# Designing a minibinder against a HicA family toxin

A histidine sits in a glycine-rich loop of the target, an addiction module toxin of the HicA family, just where the loop becomes a strand. The rest of the site spans neighbouring strands and a helix.

Target sequence: MTRLPSVSSKQIIRVLRAAGFTEAPDRGKGSHRAFMKEGGGRVRLVIVPQGKDIPRGTLLAIMDQAGLTKDEFLGLL

Starting binder, 82 residues: QRITITLPPEGDPGRELAERLQAELSKPEPDLYEVMRLDGEADRRNLRGAERAAYEAIGAILRHEDPEAARYAEEHARRLAQ

The predicted pose of the binder on its target:
């Protein structure tokens, strides 16, 4: 049984960039960061909150949006 | 009820999920990450109408606190409508 570790926004962003996501152009300052990746004829959009200790449910939702399995996410940390 | 999302037609396999998104938006303080979780389900099940509704919901939640992120969510919803 594999447990997800506690992760920060910075760690999530690092994983998303390693998975091929790029940050959407910044036209202002918000509390969330948007990342995009094209593939399979669609665009995936992932919204990442700011924080040092992202709740597990939030992390699972981000992984779902990114199309990452638990093993893929852990492999990119 | 004051929603900004587009529900798929009755009988559409994504309709129930879109209705769950609508219910979340009806709360006094809708939870962005519950909406994101429902979006992930729509994506895994390839439910285009529900995914459109999810990004409309994300945009609605973010509109006042993070307009930039809201615009990206709304743009994505428009692409899914095509």
């Amino acid at each position: 049984m594999t447990r997800l570790p506690s992760v920060s926004s910075k760690q999530i962003i690092r994983v998303l960039r390693a998975a091929g996501f790029t940050e959407a152009p910044d036209r202002g300052k918000g509390s969330h960061r948007a990342f995009m990746k094209e593939g399979g004829g669609r665009v995936r959009l992932v919204i990442v909150p700011q924080g040092k200790d992202i709740p597990r449910g939030t992390l699972l939702a981000i992984m779902d949006q990114a199309g990452l399995t638990k093993d893929e996410f852990l492999g990119l940390l | 009820q004051r929603i900004t999302i587009t529900l798929p037609p009755e009988g559409d396999p994504g309709r129930e999920l879109a209705e769950r998104l609508q219910a979340e938006l009806s709360k006094p303080e809708p939870d962005l990450y519950e909406v994101m979780r429902l979006d992930g389900e729509a994506d895994r099940r390839n439910l285009r109408g529900a995914e459109r509704a999810a990004y409309e919901a994300i945009g609605a939640i973010l509109r006042h606190e993070d307009p930039e992120a809201a615009r990206y969510a709304e743009e994505h919803a428009r692409r899914l409508a095509q």

All structures and outcomes here are computed rather than measured, with each effect judged by comparing predicted interfaces. Substitutions are always in the binder, and each variant is built on and compared with the running best, initially the starting design.

## The target's histidine loop and helix

Problem: What happens with L62Q in binder helix 3 and D66T in the following loop?

Solution: The variant ranks worse. Binder Leu62 and Asp66 originally rest against target His32, and Asp66 hydrogen-bonds to the backbone of target Ser31 and His32. Threonine may be unable to keep those bonds, but the model cannot place this variant reliably.

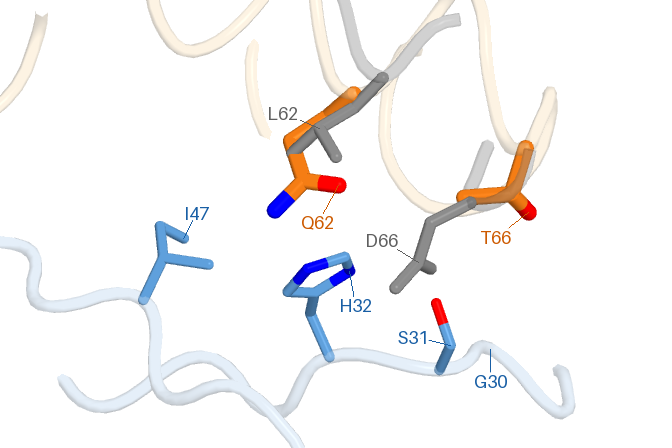
L62Q and D66T near target Ser31 and His32, with old side chains gray, new ones orange and target residues blue. Only one of the repeated predictions is pictured each time, with dashes for its possible hydrogen bonds; the text counts only contacts that most of the models share.

Problem: How do M36W in helix 2 and E68N in helix 4 fare?

Solution: The ranking is essentially unchanged, and neither is kept. Like methionine, binder Trp36 covers target Ile47, Ala61, Ile62 and Gln65, adding contact with Val46 and a bond from its own backbone to Gln65. Binder Asn68 trades packing against target Asp26 for a bond to its backbone.

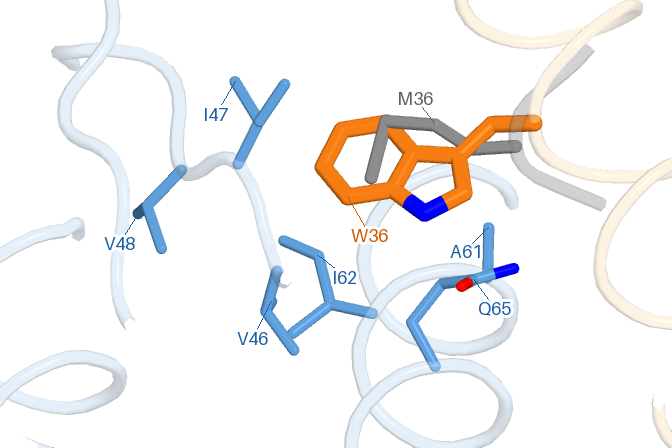
M36W among target Val46, Ile47, Ala61, Ile62 and Gln65.

Problem: What does pairing Y33K with M36Y in helix 2 do?

Solution: The modelled interface deteriorates, leaving no dependable arrangement. Binder Tyr33 originally lies against target Pro49 and Thr58, an uncharged surface that may suit lysine poorly. Any contribution from binder Tyr36 cannot be separated out.

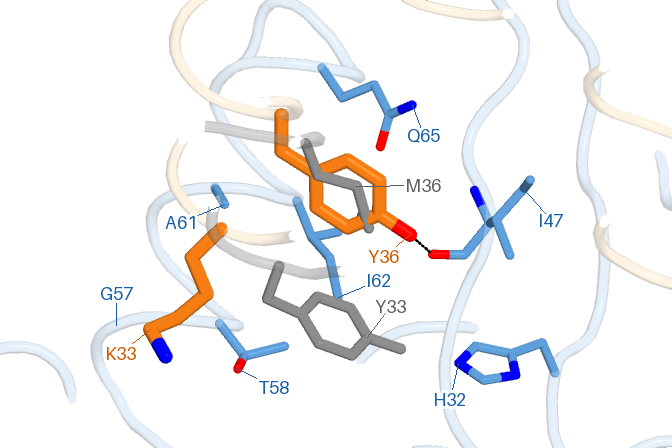
Y33K and M36Y with target Ile47, Thr58, Ala61 and Gln65.

Problem: And D43P in helix 2, together with D66T?

Solution: By the model, this variant is less likely to bind, and its placement is uncertain. Proline removes the charge that pairs binder Asp43 with target Arg42 and Arg44, and may distort the helix. Binder Asp66 is also lost again.

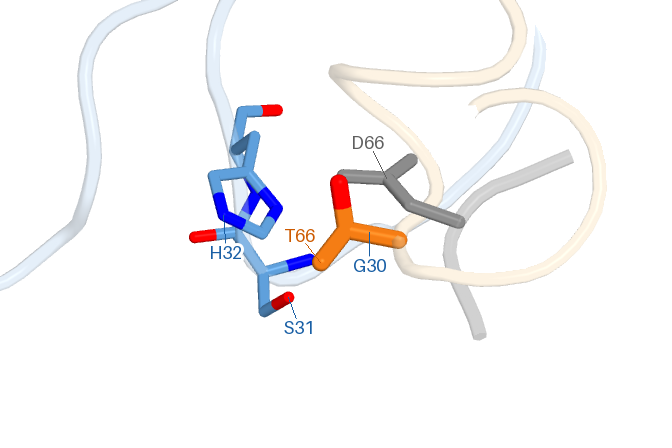
D66T beside target Gly30, Ser31 and His32.

Problem: What follows from Y33W and G40N, both in helix 2?

Solution: A weaker binder is expected. Tryptophan enlarges the ring beside target Pro49 and Thr58, while asparagine adds a side chain where binder Gly40 only grazes target Asp64. Crowding is plausible, though no trustworthy complex emerges to show it.

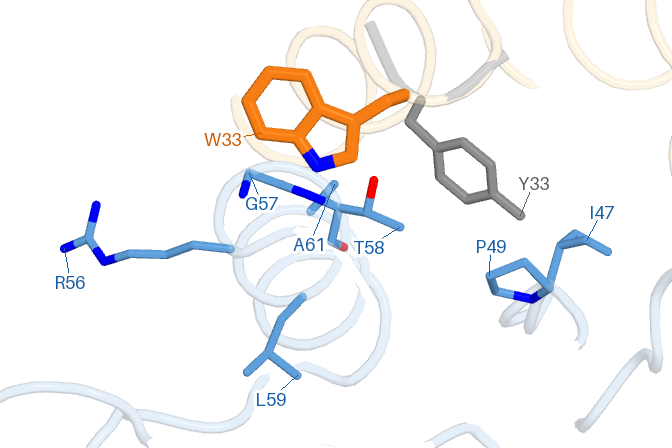
Y33W near target Pro49 and Thr58.

Problem: How does Y33K do alongside A69Y in helix 4?

Solution: It ranks worse, with no settled docking. The ring against target Pro49 and Thr58 disappears, and a bulky one replaces binder Ala69 at the edge of target His32. Either could be responsible.

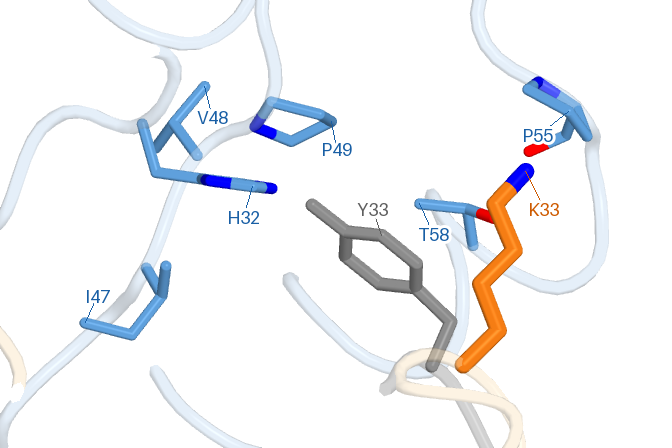
Y33K with target His32, Pro49 and Thr58.

Problem: What is the effect of L62I with E68F?

Solution: The modelled interaction gets weaker. Isoleucine alters the branching beside target His32, and phenylalanine replaces binder Glu68 against target Asp26 and Arg27. That charged stretch may prefer a polar neighbour, but the new contacts are unresolved.

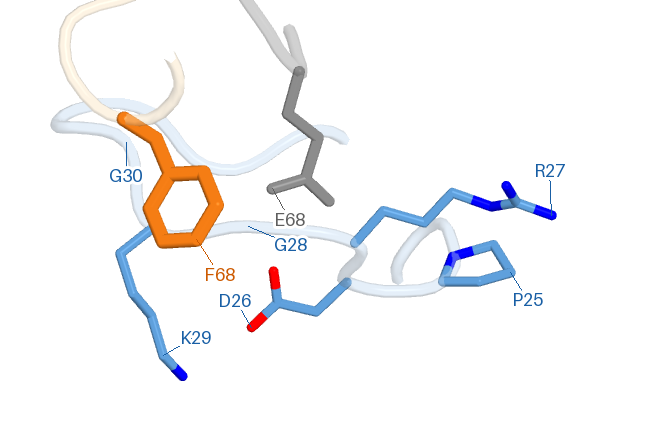
E68F along the target loop from Pro25 to Gly30.

## The groove between the target's strand and helix

Problem: What comes of M36H plus R79I in helix 4?

Solution: The variant ranks worse and cannot be positioned with confidence. Binder Arg79 hardly reaches the target, whereas binder Met36 nestles among target Ile47, Ala61, Ile62 and Gln65. A poor fit of histidine there seems the likelier cause.

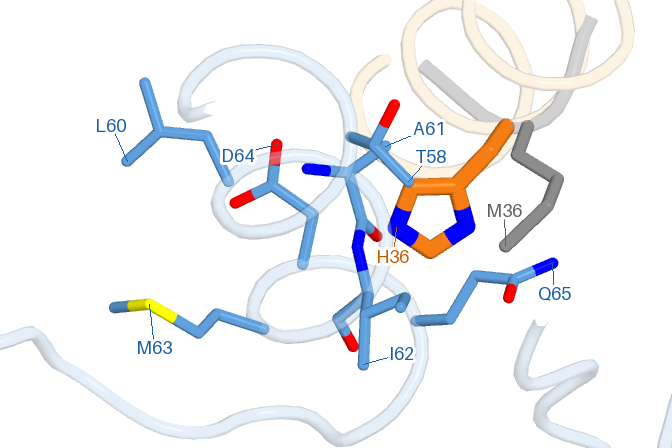
M36H facing target Ala61, Ile62 and Gln65.

Problem: How does M36Y fare with D43Q?

Solution: The modelled interface improves greatly, making this the running best. Binder Tyr36 retains methionine's packing and adds a hydrogen bond to the backbone of target Ile47. Binder Gln43 gives up the salt bridges, instead leaning on target Arg42 and bonding to Arg44 and the Gln65 backbone. The new bonds may explain the gain, though neither substitution is tested alone. The earlier loss with M36Y may therefore reflect its partner, Y33K.

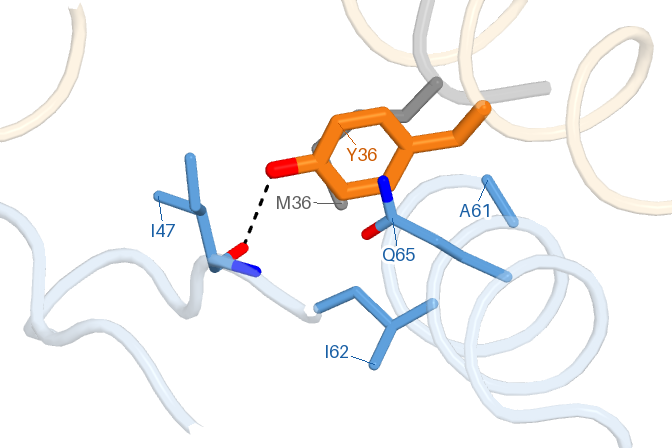
M36Y among target Ile47, Ala61, Ile62 and Gln65.

## The binder's connecting loop and helix 2

Problem: With Tyr36 and Gln43 now in the binder, what do E65G, ending helix 3, and D66N do?

Solution: The modelled interaction gets much weaker. Binder Glu65 makes only glancing contact, but Asp66 bonds to target Ser31 and His32, and Asn66 loses those bonds. The binder shifts, and its Tyr55 leaves target Leu45. Aspartate's charge may be important for holding the target loop, while glycine may loosen the helix end.

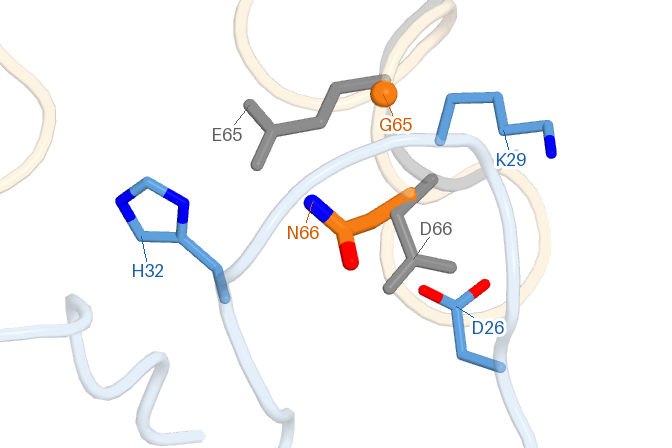
E65G and D66N with target Asp26, Lys29 and His32.

Problem: What happens when Y33S and Y36Q replace two aromatic rings on helix 2?

Solution: A stronger binder is expected, and both substitutions join Gln43 in the running best. Binder Ser33 hydrogen-bonds to target Thr58, where tyrosine only packs. Binder Gln36 keeps the bond to the target Ile47 backbone and adds one to Gln65. Well-placed polar groups apparently outweigh reduced packing and the lost salt bridge between binder Glu51 and target Arg42.

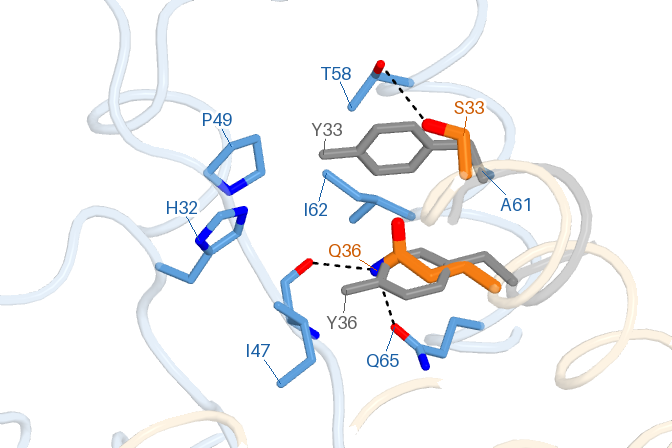
Y33S and Y36Q with target Ile47, Thr58, Ala61 and Gln65.

Problem: How does the design respond to R44Y in helix 2 with D66Y?

Solution: It becomes far less likely to bind, by the model, which finds no convincing complex. Tyrosine cannot reproduce the salt bridge from binder Arg44 to target Asp64, and is probably too large for binder Asp66's place against the target loop.

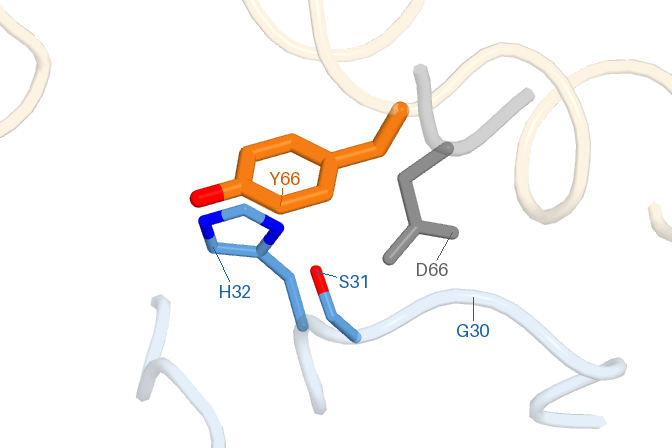
D66Y beside target Gly30, Ser31 and His32.

Problem: What about D66N with H76E in helix 4?

Solution: This variant ranks far worse. Binder Asn66 stays against the target loop but loses the Ser31 backbone bond. Binder Glu76 still touches target Val43, yet lacks histidine's bond to that backbone and its contact with Leu45. Both losses may contribute.

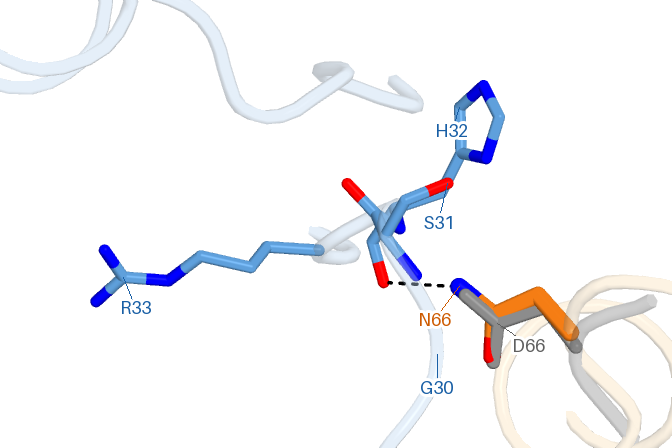
D66N with the target stretch from Gly30 to Arg33.

## The target's helix and neighbouring strand

Problem: What results from D39T in helix 2 and R79K?

Solution: The modelled interface deteriorates sharply. Binder Asp39 hydrogen-bonds to target Gln65, whereas Thr39 merely touches it. Binder Arg79 only brushes target Met36, and Lys79 makes no lasting contact. The lost bond is a candidate cause, but these small changes hardly explain so large a drop.

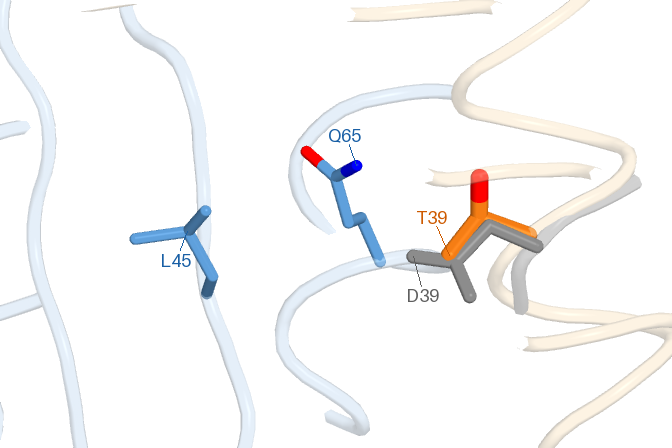
D39T near target Leu45 and Gln65.

Problem: How do G40H and D66N fare together?

Solution: The model expects a much weaker binder. Binder His40 gains a hydrogen bond to target Asp64, but Asn66 loses its hold on the target loop. The binder shifts, breaking the bonds from its Ser33 and Gln43 to target Thr58 and Arg44. Either histidine's bulk or the missing aspartate could drive that movement.

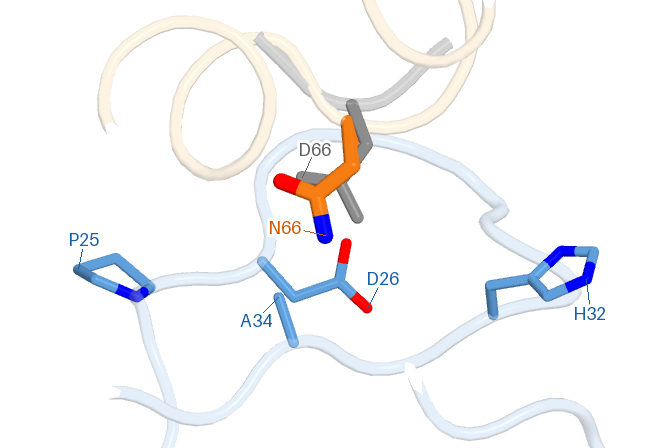
D66N with target Pro25, Asp26, His32 and Ala34.

Problem: What do S33R and D39R do on helix 2?

Solution: The modelled interaction gets far weaker, and no clear placement survives. Long, positive side chains replace the short hydrogen-bond partners of target Thr58 and Gln65. They may crowd the interface or be repelled by this arginine-rich target.

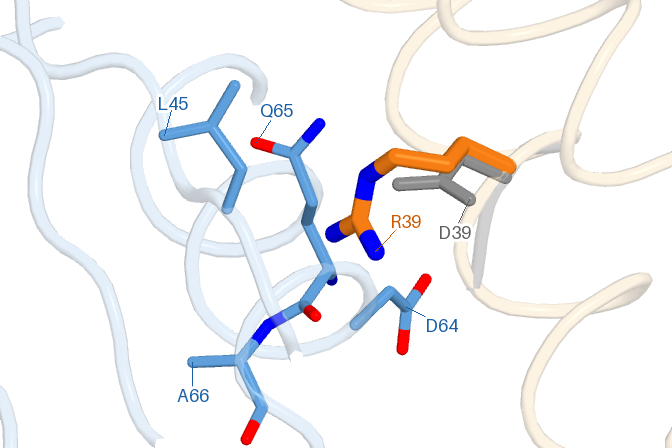
D39R near target Leu45, Asp64 and Gln65.

Problem: What is the effect of N46D, in the loop after helix 2, with Y55R in helix 3?

Solution: The variant ranks worse. Binder Asp46 turns a hydrogen bond with target Arg42 into a salt bridge, while binder Arg55 bonds to the backbone of target Val43 instead of Leu45. Binder Tyr72 also loses its bond to target Pro25, and binder His76 its contact with Leu45. These disturbances seem to outweigh the added charge pairing.

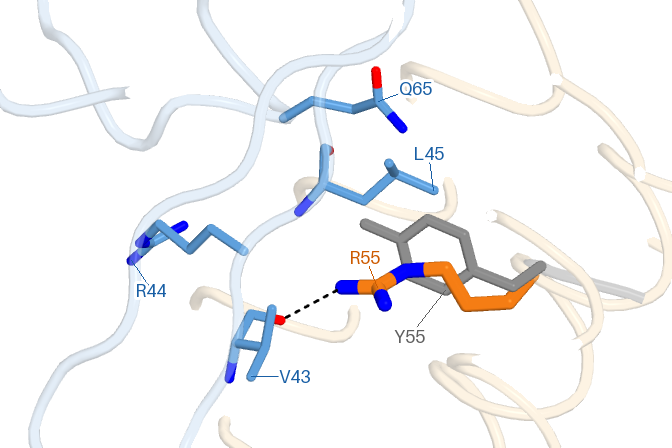
Y55R with target Val43, Arg44, Leu45 and Gln65.

## The whole interface

The best design overall carries Y33S, M36Q and D43Q, and ranks far better than the start.

Final sequence: QRITITLPPEGDPGRELAERLQAELSKPEPDLSEVQRLDGEAQRRNLRGAERAAYEAIGAILRHEDPEAARYAEEHARRLAQ

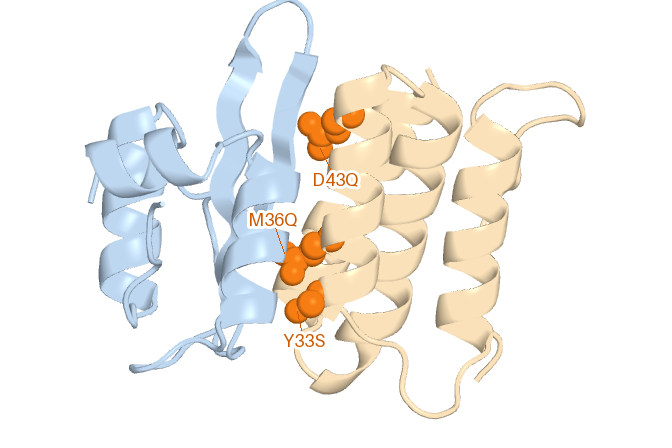
The final complex, with the target pale blue, the binder pale orange and side chains that differ from the start as orange spheres.

Along binder helix 2, the predictions favor polar side chains of suitable reach: Ser33 for target Thr58, Gln36 for the target Ile47 backbone and Gln65, Asp39 for target Gln65, and Gln43 for target Arg44. Binder Arg44 supplies a positive charge opposite target Asp64.

Elsewhere, they favor keeping binder Asp66 against the backbone of target Ser31 and His32, with hydrophobic Leu62 alongside. Every variant replacing that aspartate ranks lower, even with asparagine, although each carries a second substitution. Binder Tyr55, Tyr72 and His76 provide rings that both pack and bond to the target backbone, at Leu45, Pro25 and Val43 respectively.

With the same caution about paired changes, the predictions disfavor lysine, arginine or tryptophan at binder position 33, proline within helix 2, and new contacts gained at the expense of existing hydrogen bonds to the target's backbone.